A nanobody against a ThiS family protein

An acidic protein surface poses a chemical problem for a binder: carboxylates are costly to take out of water unless they find new partners, and the nonpolar patches between them need side chains of matching shape. The target here, a ThiS family protein from Candidatus Methanoperedenaceae, offered such a surface across a helix and its neighboring loops. The binder was a 125-residue nanobody.

Target sequence: MKVKINYDYSQQALLGKEDEVEVAENTTLGELLAQIDARIIEIGEKKNIDVSGLYMLRNEELGCIVAINKKPPENLLKYKLQNGDEIDIVFGFCGG

Starting nanobody: QVQLVESGGGSVQAGGSLRLSCAASGQAIRFATFGWFRQAPGKEREGVAALRVSDDTTYYADSVKGRFTVSLDNAKNTVYLQMNSLKPEDTALYYCAANYVVYGDYLSVSSYKYWGQGTQVTVSA

Here is the predicted structure of the unmutated complex.
Amino acid sequence: MKVKINYDYSQQALLGKEDEVEVAENTTLGELLAQIDARIIEIGEKKNIDVSGLYMLRNEELGCIVAINKKPPENLLKYKLQNGDEIDIVFGFCGG
Amino acid sequence: QVQLVESGGGSVQAGGSLRLSCAASGQAIRFATFGWFRQAPGKEREGVAALRVSDDTTYYADSVKGRFTVSLDNAKNTVYLQMNSLKPEDTALYYCAANYVVYGDYLSVSSYKYWGQGTQVTVSA
Repeated sequence: MKVKINYDYSQQALLGKEDEVEVAENTTLGELLAQIDARIIEIGEKKNIDVSGLYMLRNEELGCIVAINKKPPENLLKYKLQNGDEIDIVFGFCGG
Repeated sequence: QVQLVESGGGSVQAGGSLRLSCAASGQAIRFATFGWFRQAPGKEREGVAALRVSDDTTYYADSVKGRFTVSLDNAKNTVYLQMNSLKPEDTALYYCAANYVVYGDYLSVSSYKYWGQGTQVTVSA
């Protein structure tokens, strides 16, 4: 199944404005964000730059605002992604 | 981003039990899927068991169902493989593996990005 993720402005120099991501059935928001954060870390290491301000998960909690289809996700990081979901990432109002 | 260190291997007689441990460290461990794999001499590495942490779903190879149990201790960030009723055929180097999003088969080597060094299990007749 496919989902669309729109990155925060601060992430876009590294990740681009948006991605269309194919995910396995029953993938959760937390698993997807963890995978993307791992990619952010790898890019930062390869380019020898500090990317720690760009992570979406912090101490295994949500460290940014996330909207799914313009609404906060039910069950937060345990929300099961659905085909065609649109995910918006917003930094600056981070809370657990 | 996940570092994995296996321990608990050793020698045991057939019918015995061992518990392998996989100490996990790194970012977002609780959103990972963990797999146990094994490789006997002259054979390809094969999937044994897997645990998807987000929903506690487990997967087992048919050859180990009912004998092996995979589990996680969140407080210690440690994944276990409890191996009971061990057979000489279980003799292998056992590996812990991890990934965040797993496509396709949870027991496939290609589904996992992060790997430990392995721990030896030897089962005598």

All structures and binding effects described here came from computation, not from measurement. Residues are numbered sequentially along each chain, without an antibody numbering scheme. Mutations were always in the nanobody, and each variant was compared with its parent, the best design up to that point.

The first variant was R52L, in CDR2. The arginine formed a salt bridge with target E31 and lay against target N26, hydrogen bonding to its backbone. The result was a large predicted loss. No reliable pose emerged, probably because leucine could supply neither the charge nor the hydrogen bond.

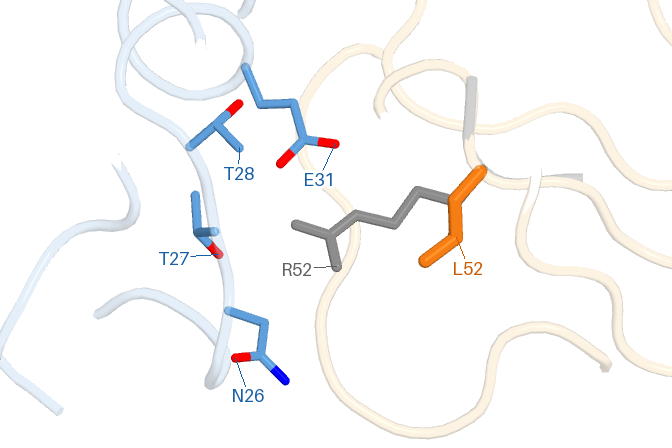
R52L laid onto the parent's pose near target N26, T27, T28 and E31, with the old side chain gray, the new one orange and target residues blue. In every panel, a dashed line is a polar contact in that particular model; the text goes by what most predictions agree on, which may be fewer bonds.

V101L lengthened a CDR3 residue that rested on target T27, E31 and Q35 and hydrogen bonded to Q35 through its backbone. The prediction was essentially unchanged, and the parent stayed. Leucine held no steady contact, but binder V102 gained packing on target V23 and hydrogen bonds to A24 and T27, which may have compensated.

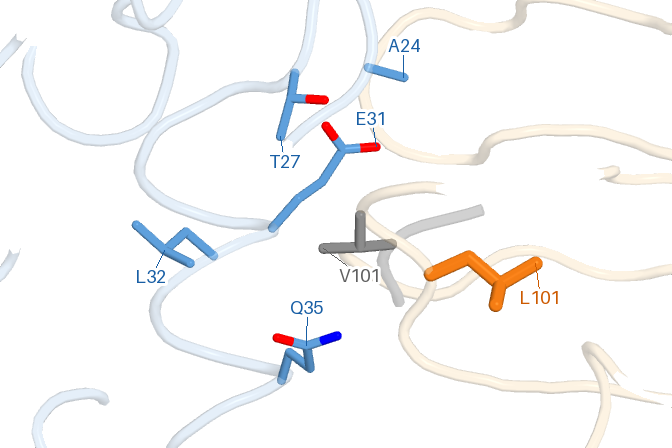
V101L with target A24, T27, E31, L32 and Q35.

Y100W enlarged the CDR3 ring that lay on A34, Q35 and A38 of the target helix. This variant came out far behind in the prediction. It had no dependable pose, suggesting that the broader indole did not fit where tyrosine had.

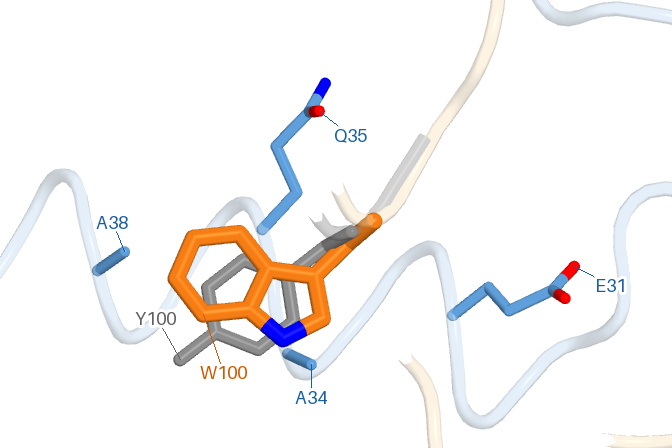
Y100W with target E31, A34, Q35 and A38.

R52K kept the positive charge of the arginine that joined target E31 and the N26 backbone. It brought a predicted loss. The nanobody docked differently, with lysine pairing with target E60 instead. Charge alone seemed insufficient: arginine's longer reach and flat guanidinium group can engage a carboxylate and a backbone carbonyl together.

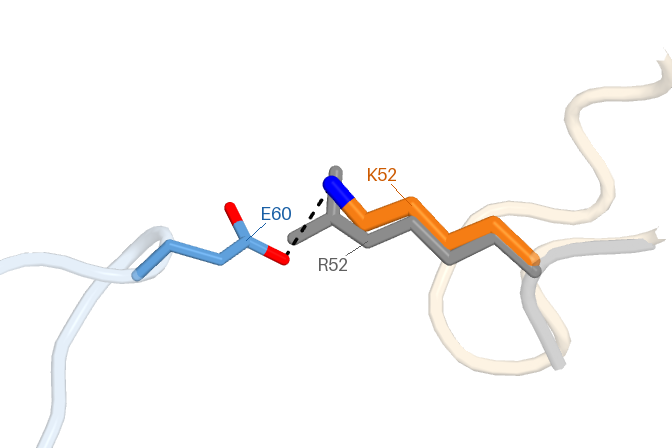
R52K near target E60, with the parent laid onto the new pose.

In CDR1, F31L replaced a ring nestled among target G30, E31, A34, L57, E60 and L77. The predicted loss was large, and the complex could not be placed with confidence. Although hydrophobic, leucine probably lacked the broad, flat surface needed to fill this hollow.

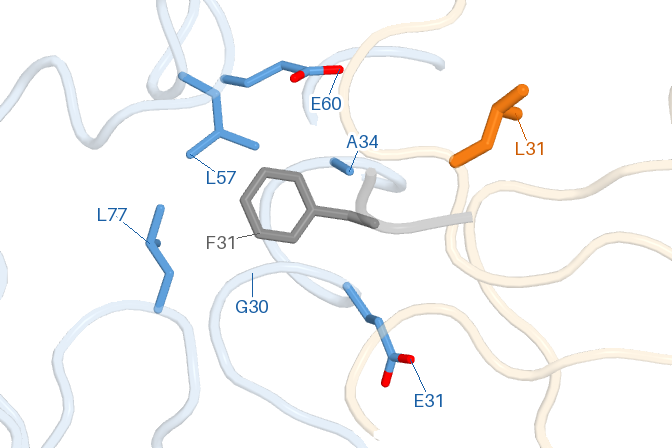
F31L laid onto the parent's pose among target G30, E31, A34, L57, E60 and L77.

Y100H put a smaller ring in place of the tyrosine covering target A34, Q35 and A38. It fell far behind in the prediction, with no convincing pose. Histidine was perhaps too small and polar for the alanine surface. Together with the tryptophan result, this suggested that aromaticity alone was not enough.

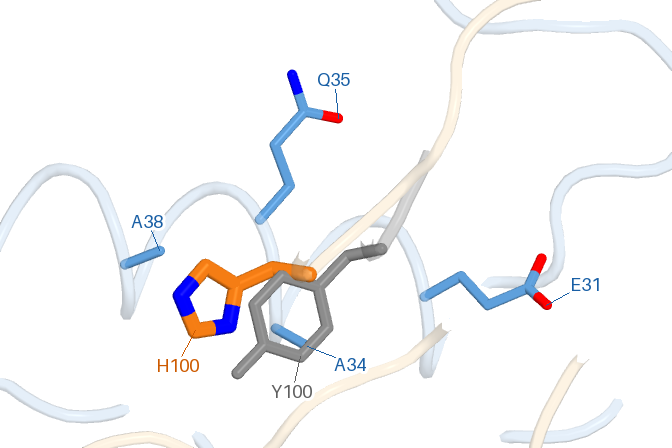
Y100H with target E31, A34, Q35 and A38.

Y103S removed a CDR3 ring that leaned on target E22 and V23 and hydrogen bonded to the E22 backbone. The variant came out ahead in the prediction and became the parent. Serine only grazed target E22 and A24, so new contacts did not explain the gain. A smaller residue may have let the loop settle more comfortably beside the target strand.

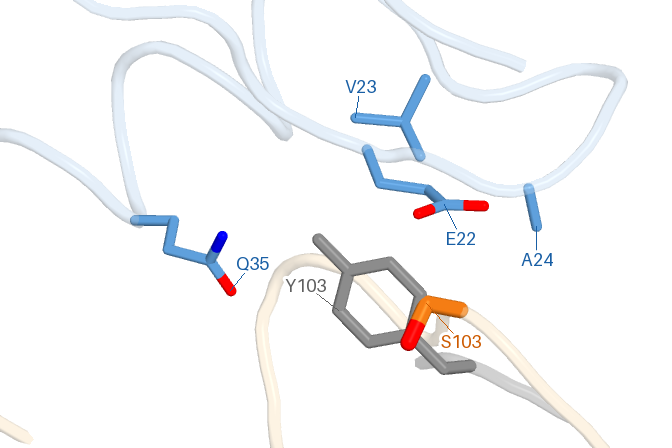
Y103S with target E22, V23, A24 and Q35.

F31P substituted proline for the phenylalanine that reached between the target helix and target L57 and L77. A large predicted loss followed, without a credible pose. Like leucine, proline presumably left the hollow underfilled, and its constrained backbone may also have distorted CDR1.

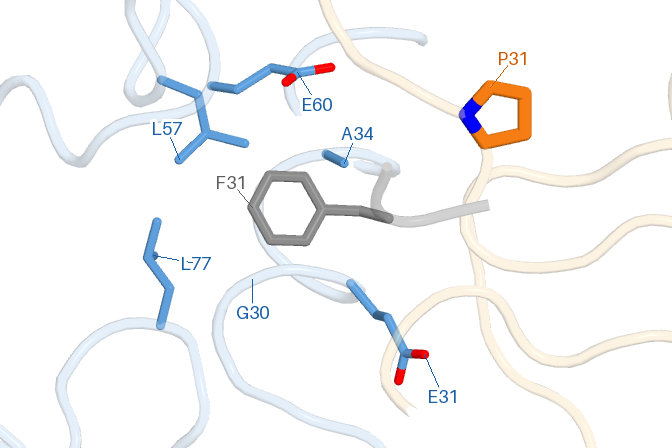
F31P laid onto the parent's pose among target G30, E31, A34, L57, E60 and L77.

A28Y added bulk at a CDR1 alanine that just brushed target A34, L57 and E60. It gave a predicted gain and was carried forward alongside Y103S. Tyrosine packed against target A34, D37 and L57 and hydrogen bonded to D37. Elsewhere, binder Y106 gained contact with target A24, while binder I29 lost a backbone hydrogen bond to target E60. The ring likely covered unused nonpolar surface while its hydroxyl gave the carboxylate a partner.

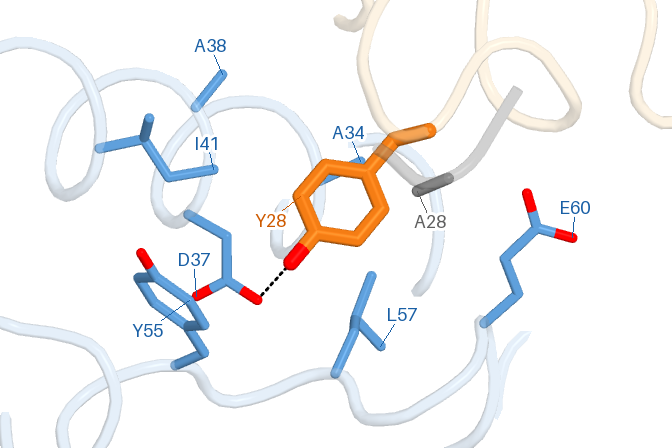
A28Y with target A34, D37, A38, I41, Y55, L57 and E60.

Y28R exchanged that tyrosine, with its contacts to target A34, D37 and L57, for a positive side chain. The prediction put it behind the parent. Arginine touched the same residues, formed a salt bridge with D37 and hydrogen bonded to the L57 backbone, but binder Q1 lost its hydrogen bond to target E45. An exposed salt bridge may have been worth less than a rigid ring's fit.

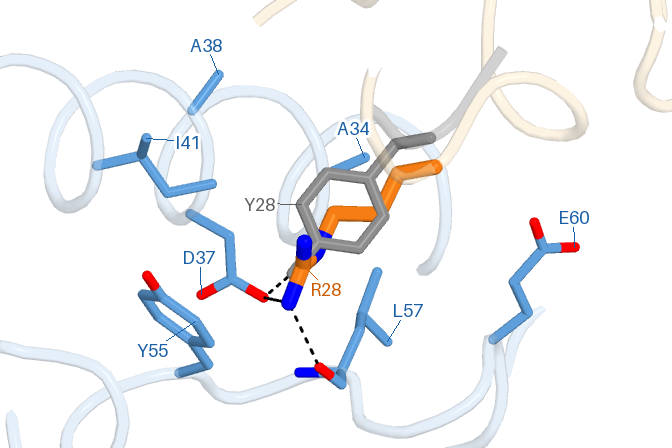
Y28R with target A34, D37, A38, I41, Y55, L57 and E60.

Y114T shortened a CDR3 tyrosine that hydrogen bonded to target E42. This was a large predicted loss. Threonine made no lasting contact, and binder Q1 and Q27 lost their respective holds on target E45 and I41. It kept a hydroxyl but probably lacked the reach, and the ring may also have braced this edge of the interface.

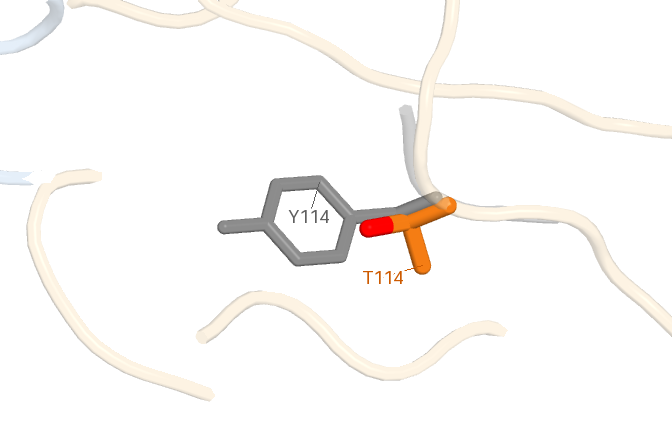
Y114T with the parent laid onto the new pose, and no target residue close enough to be drawn.

R30K altered a CDR1 arginine that lay against target E60 and formed a salt bridge with it. The variant came out level in the prediction and was not kept. Lysine still packed on E60 and hydrogen bonded to its backbone, so that particular salt bridge appeared dispensable.

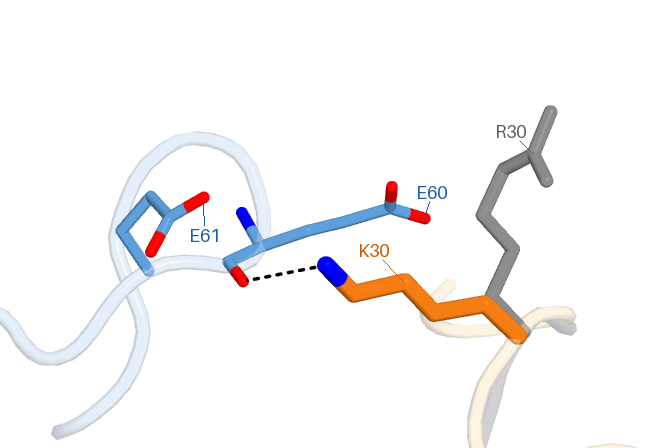
R30K with target E60 and E61.

G104R placed a long, charged side chain at a CDR3 glycine that scarcely touched target A24. The predicted binding hardly moved, leaving the parent in place. Arginine also merely skimmed A24. Positive charge apparently offered little without a carboxylate to pair with, even on an acidic target.

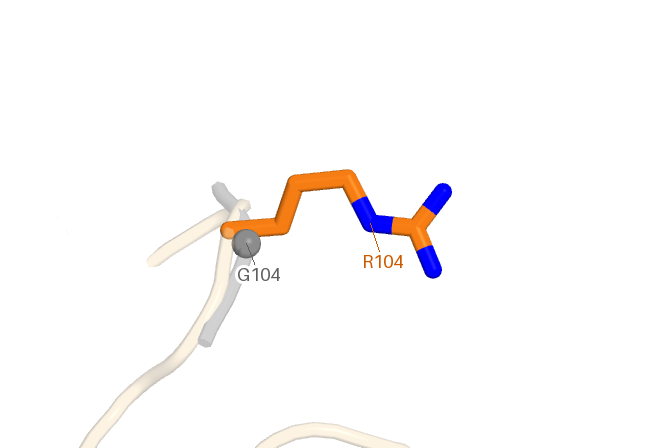
G104R, with no target residue close enough to be drawn.

Y100I swapped the ring on target A34, Q35 and A38 for a branched aliphatic group. It came out well behind, a large predicted loss. Isoleucine touched target E31, A34 and Q35 but no longer A38. Binder R30, S54 and V102 picked up contacts, while binder Q27 lost target I41 and binder V101 lost target V23 and T27. All three replacements pointed to a need for tyrosine's particular length and shape.

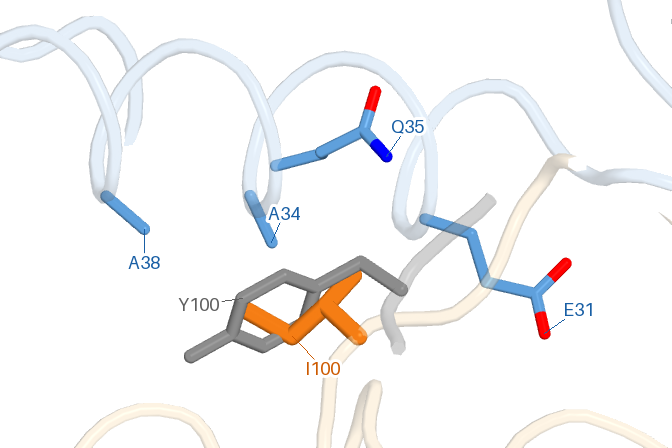
Y100I with target E31, A34, Q35 and A38.

S54V took away a CDR2 hydroxyl that hydrogen bonded to target E31. The outcome was a predicted gain, and this variant became the parent. Valine packed against E31, while binder R52 stopped packing on target N26 but kept its hydrogen bond and salt bridge. With arginine already satisfying the carboxylate, covering the glutamate's nonpolar stem may have been more useful than another hydrogen bond.

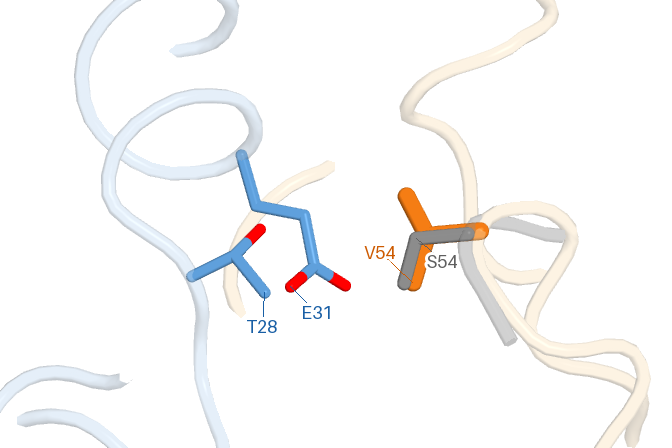
S54V with target T28 and E31.

Y28Q offered a flexible amide in place of the tyrosine that packed on target A34, D37 and L57 and hydrogen bonded to D37. It came out behind in the prediction. Glutamine retained only the L57 contact. Binder I29 and R30 gained backbone hydrogen bonds to target E60, but R30 lost its salt bridge and approached the like charge of target K78. Binder Q1 and V101 also lost some packing. As with arginine, a flexible chain seemed a poor substitute for the ring.

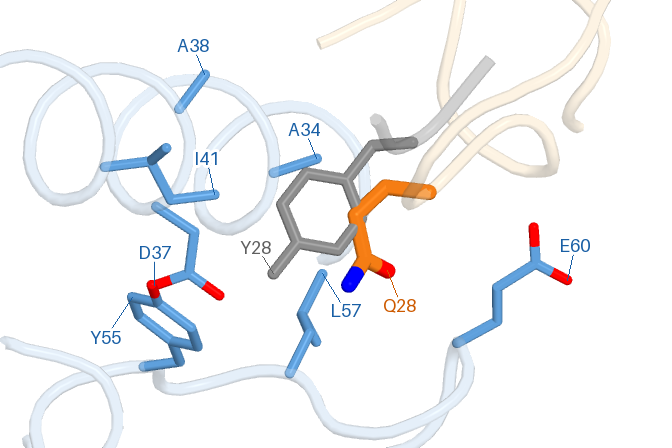
Y28Q with target A34, D37, A38, I41, Y55, L57 and E60.

Y106I changed a CDR3 tyrosine that rested on target A24. There was no clear predicted gain or loss, so the parent was retained. Isoleucine had no persistent contact, while binder S103 gained packing on target V23. The tyrosine's contact was probably peripheral and easily offset.

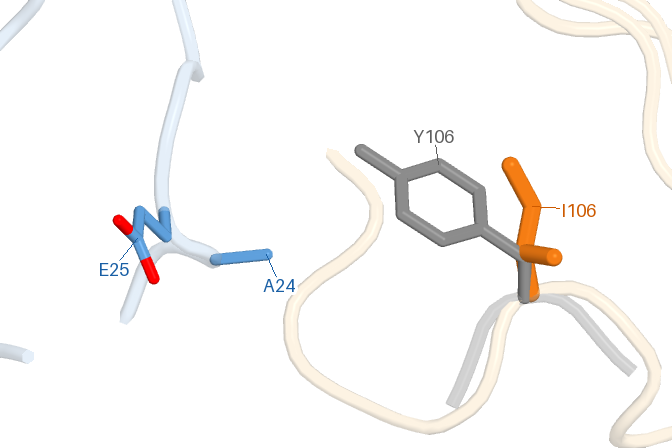
Y106I with target A24 and E25.

S103F put an aromatic ring where serine lay against target E22. The prediction showed a large loss, and no trustworthy pose was found. Phenylalanine may have brought back the crowding that serine relieved, without the hydrogen bonding that could have made the original tyrosine tolerable.

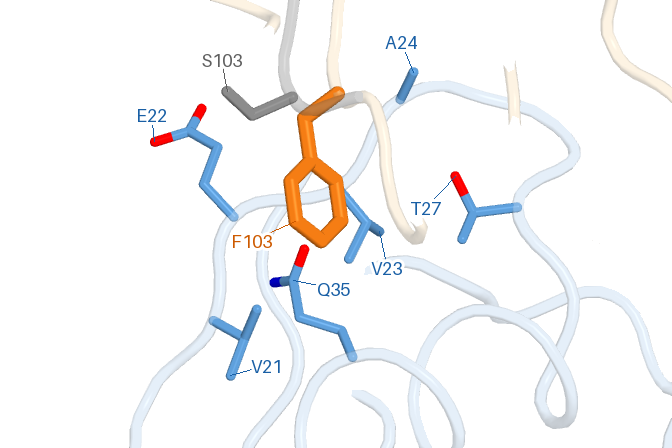
S103F laid onto the parent's pose near target V21, E22, V23, A24, T27 and Q35.

The best design overall was A28Y/S54V/Y103S. It came out far ahead of the starting nanobody in the prediction, with a confidently modelled interface.

Final nanobody: QVQLVESGGGSVQAGGSLRLSCAASGQYIRFATFGWFRQAPGKEREGVAALRVVDDTTYYADSVKGRFTVSLDNAKNTVYLQMNSLKPEDTALYYCAANYVVSGDYLSVSSYKYWGQGTQVTVSA

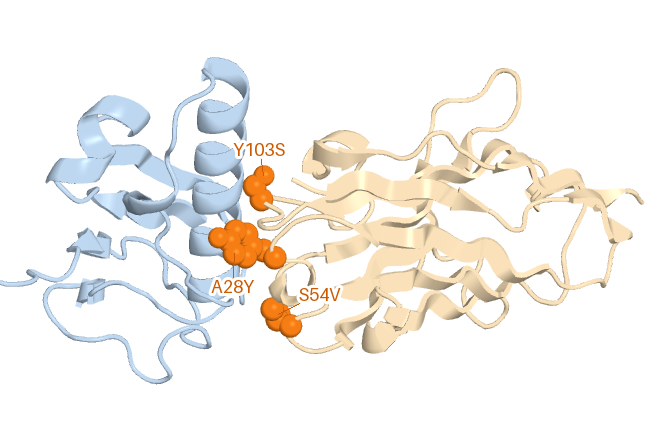
The whole final complex, with the target pale blue, the binder pale orange and the side chains that differ from the start shown as orange spheres.

Overall, the predictions favored well-fitted aromatic rings along the target helix: binder F31 in the hollow bounded by target G30, A34, L57 and L77, binder Y100 across target A34, Q35 and A38, and binder Y28 over target L57 with a hydrogen bond to D37. They also favored specific partners for the carboxylates. Target E31 was best served by binder R52, which also reached the N26 backbone, with a small hydrophobic V54 alongside. Target E42 paired with the long hydrogen bond donor Y114 and with the binder's untested K113.

Beside target E22, the predictions preferred a small polar residue at binder position 103, while binder positions 30, 101, 104 and 106 tolerated the substitutions tried. They argued against replacing F31, R52, Y100 or Y114 on chemical resemblance alone, against a bulky ring at 103, and against trading the fitted ring at 28 for a flexible polar chain, even one that made a salt bridge.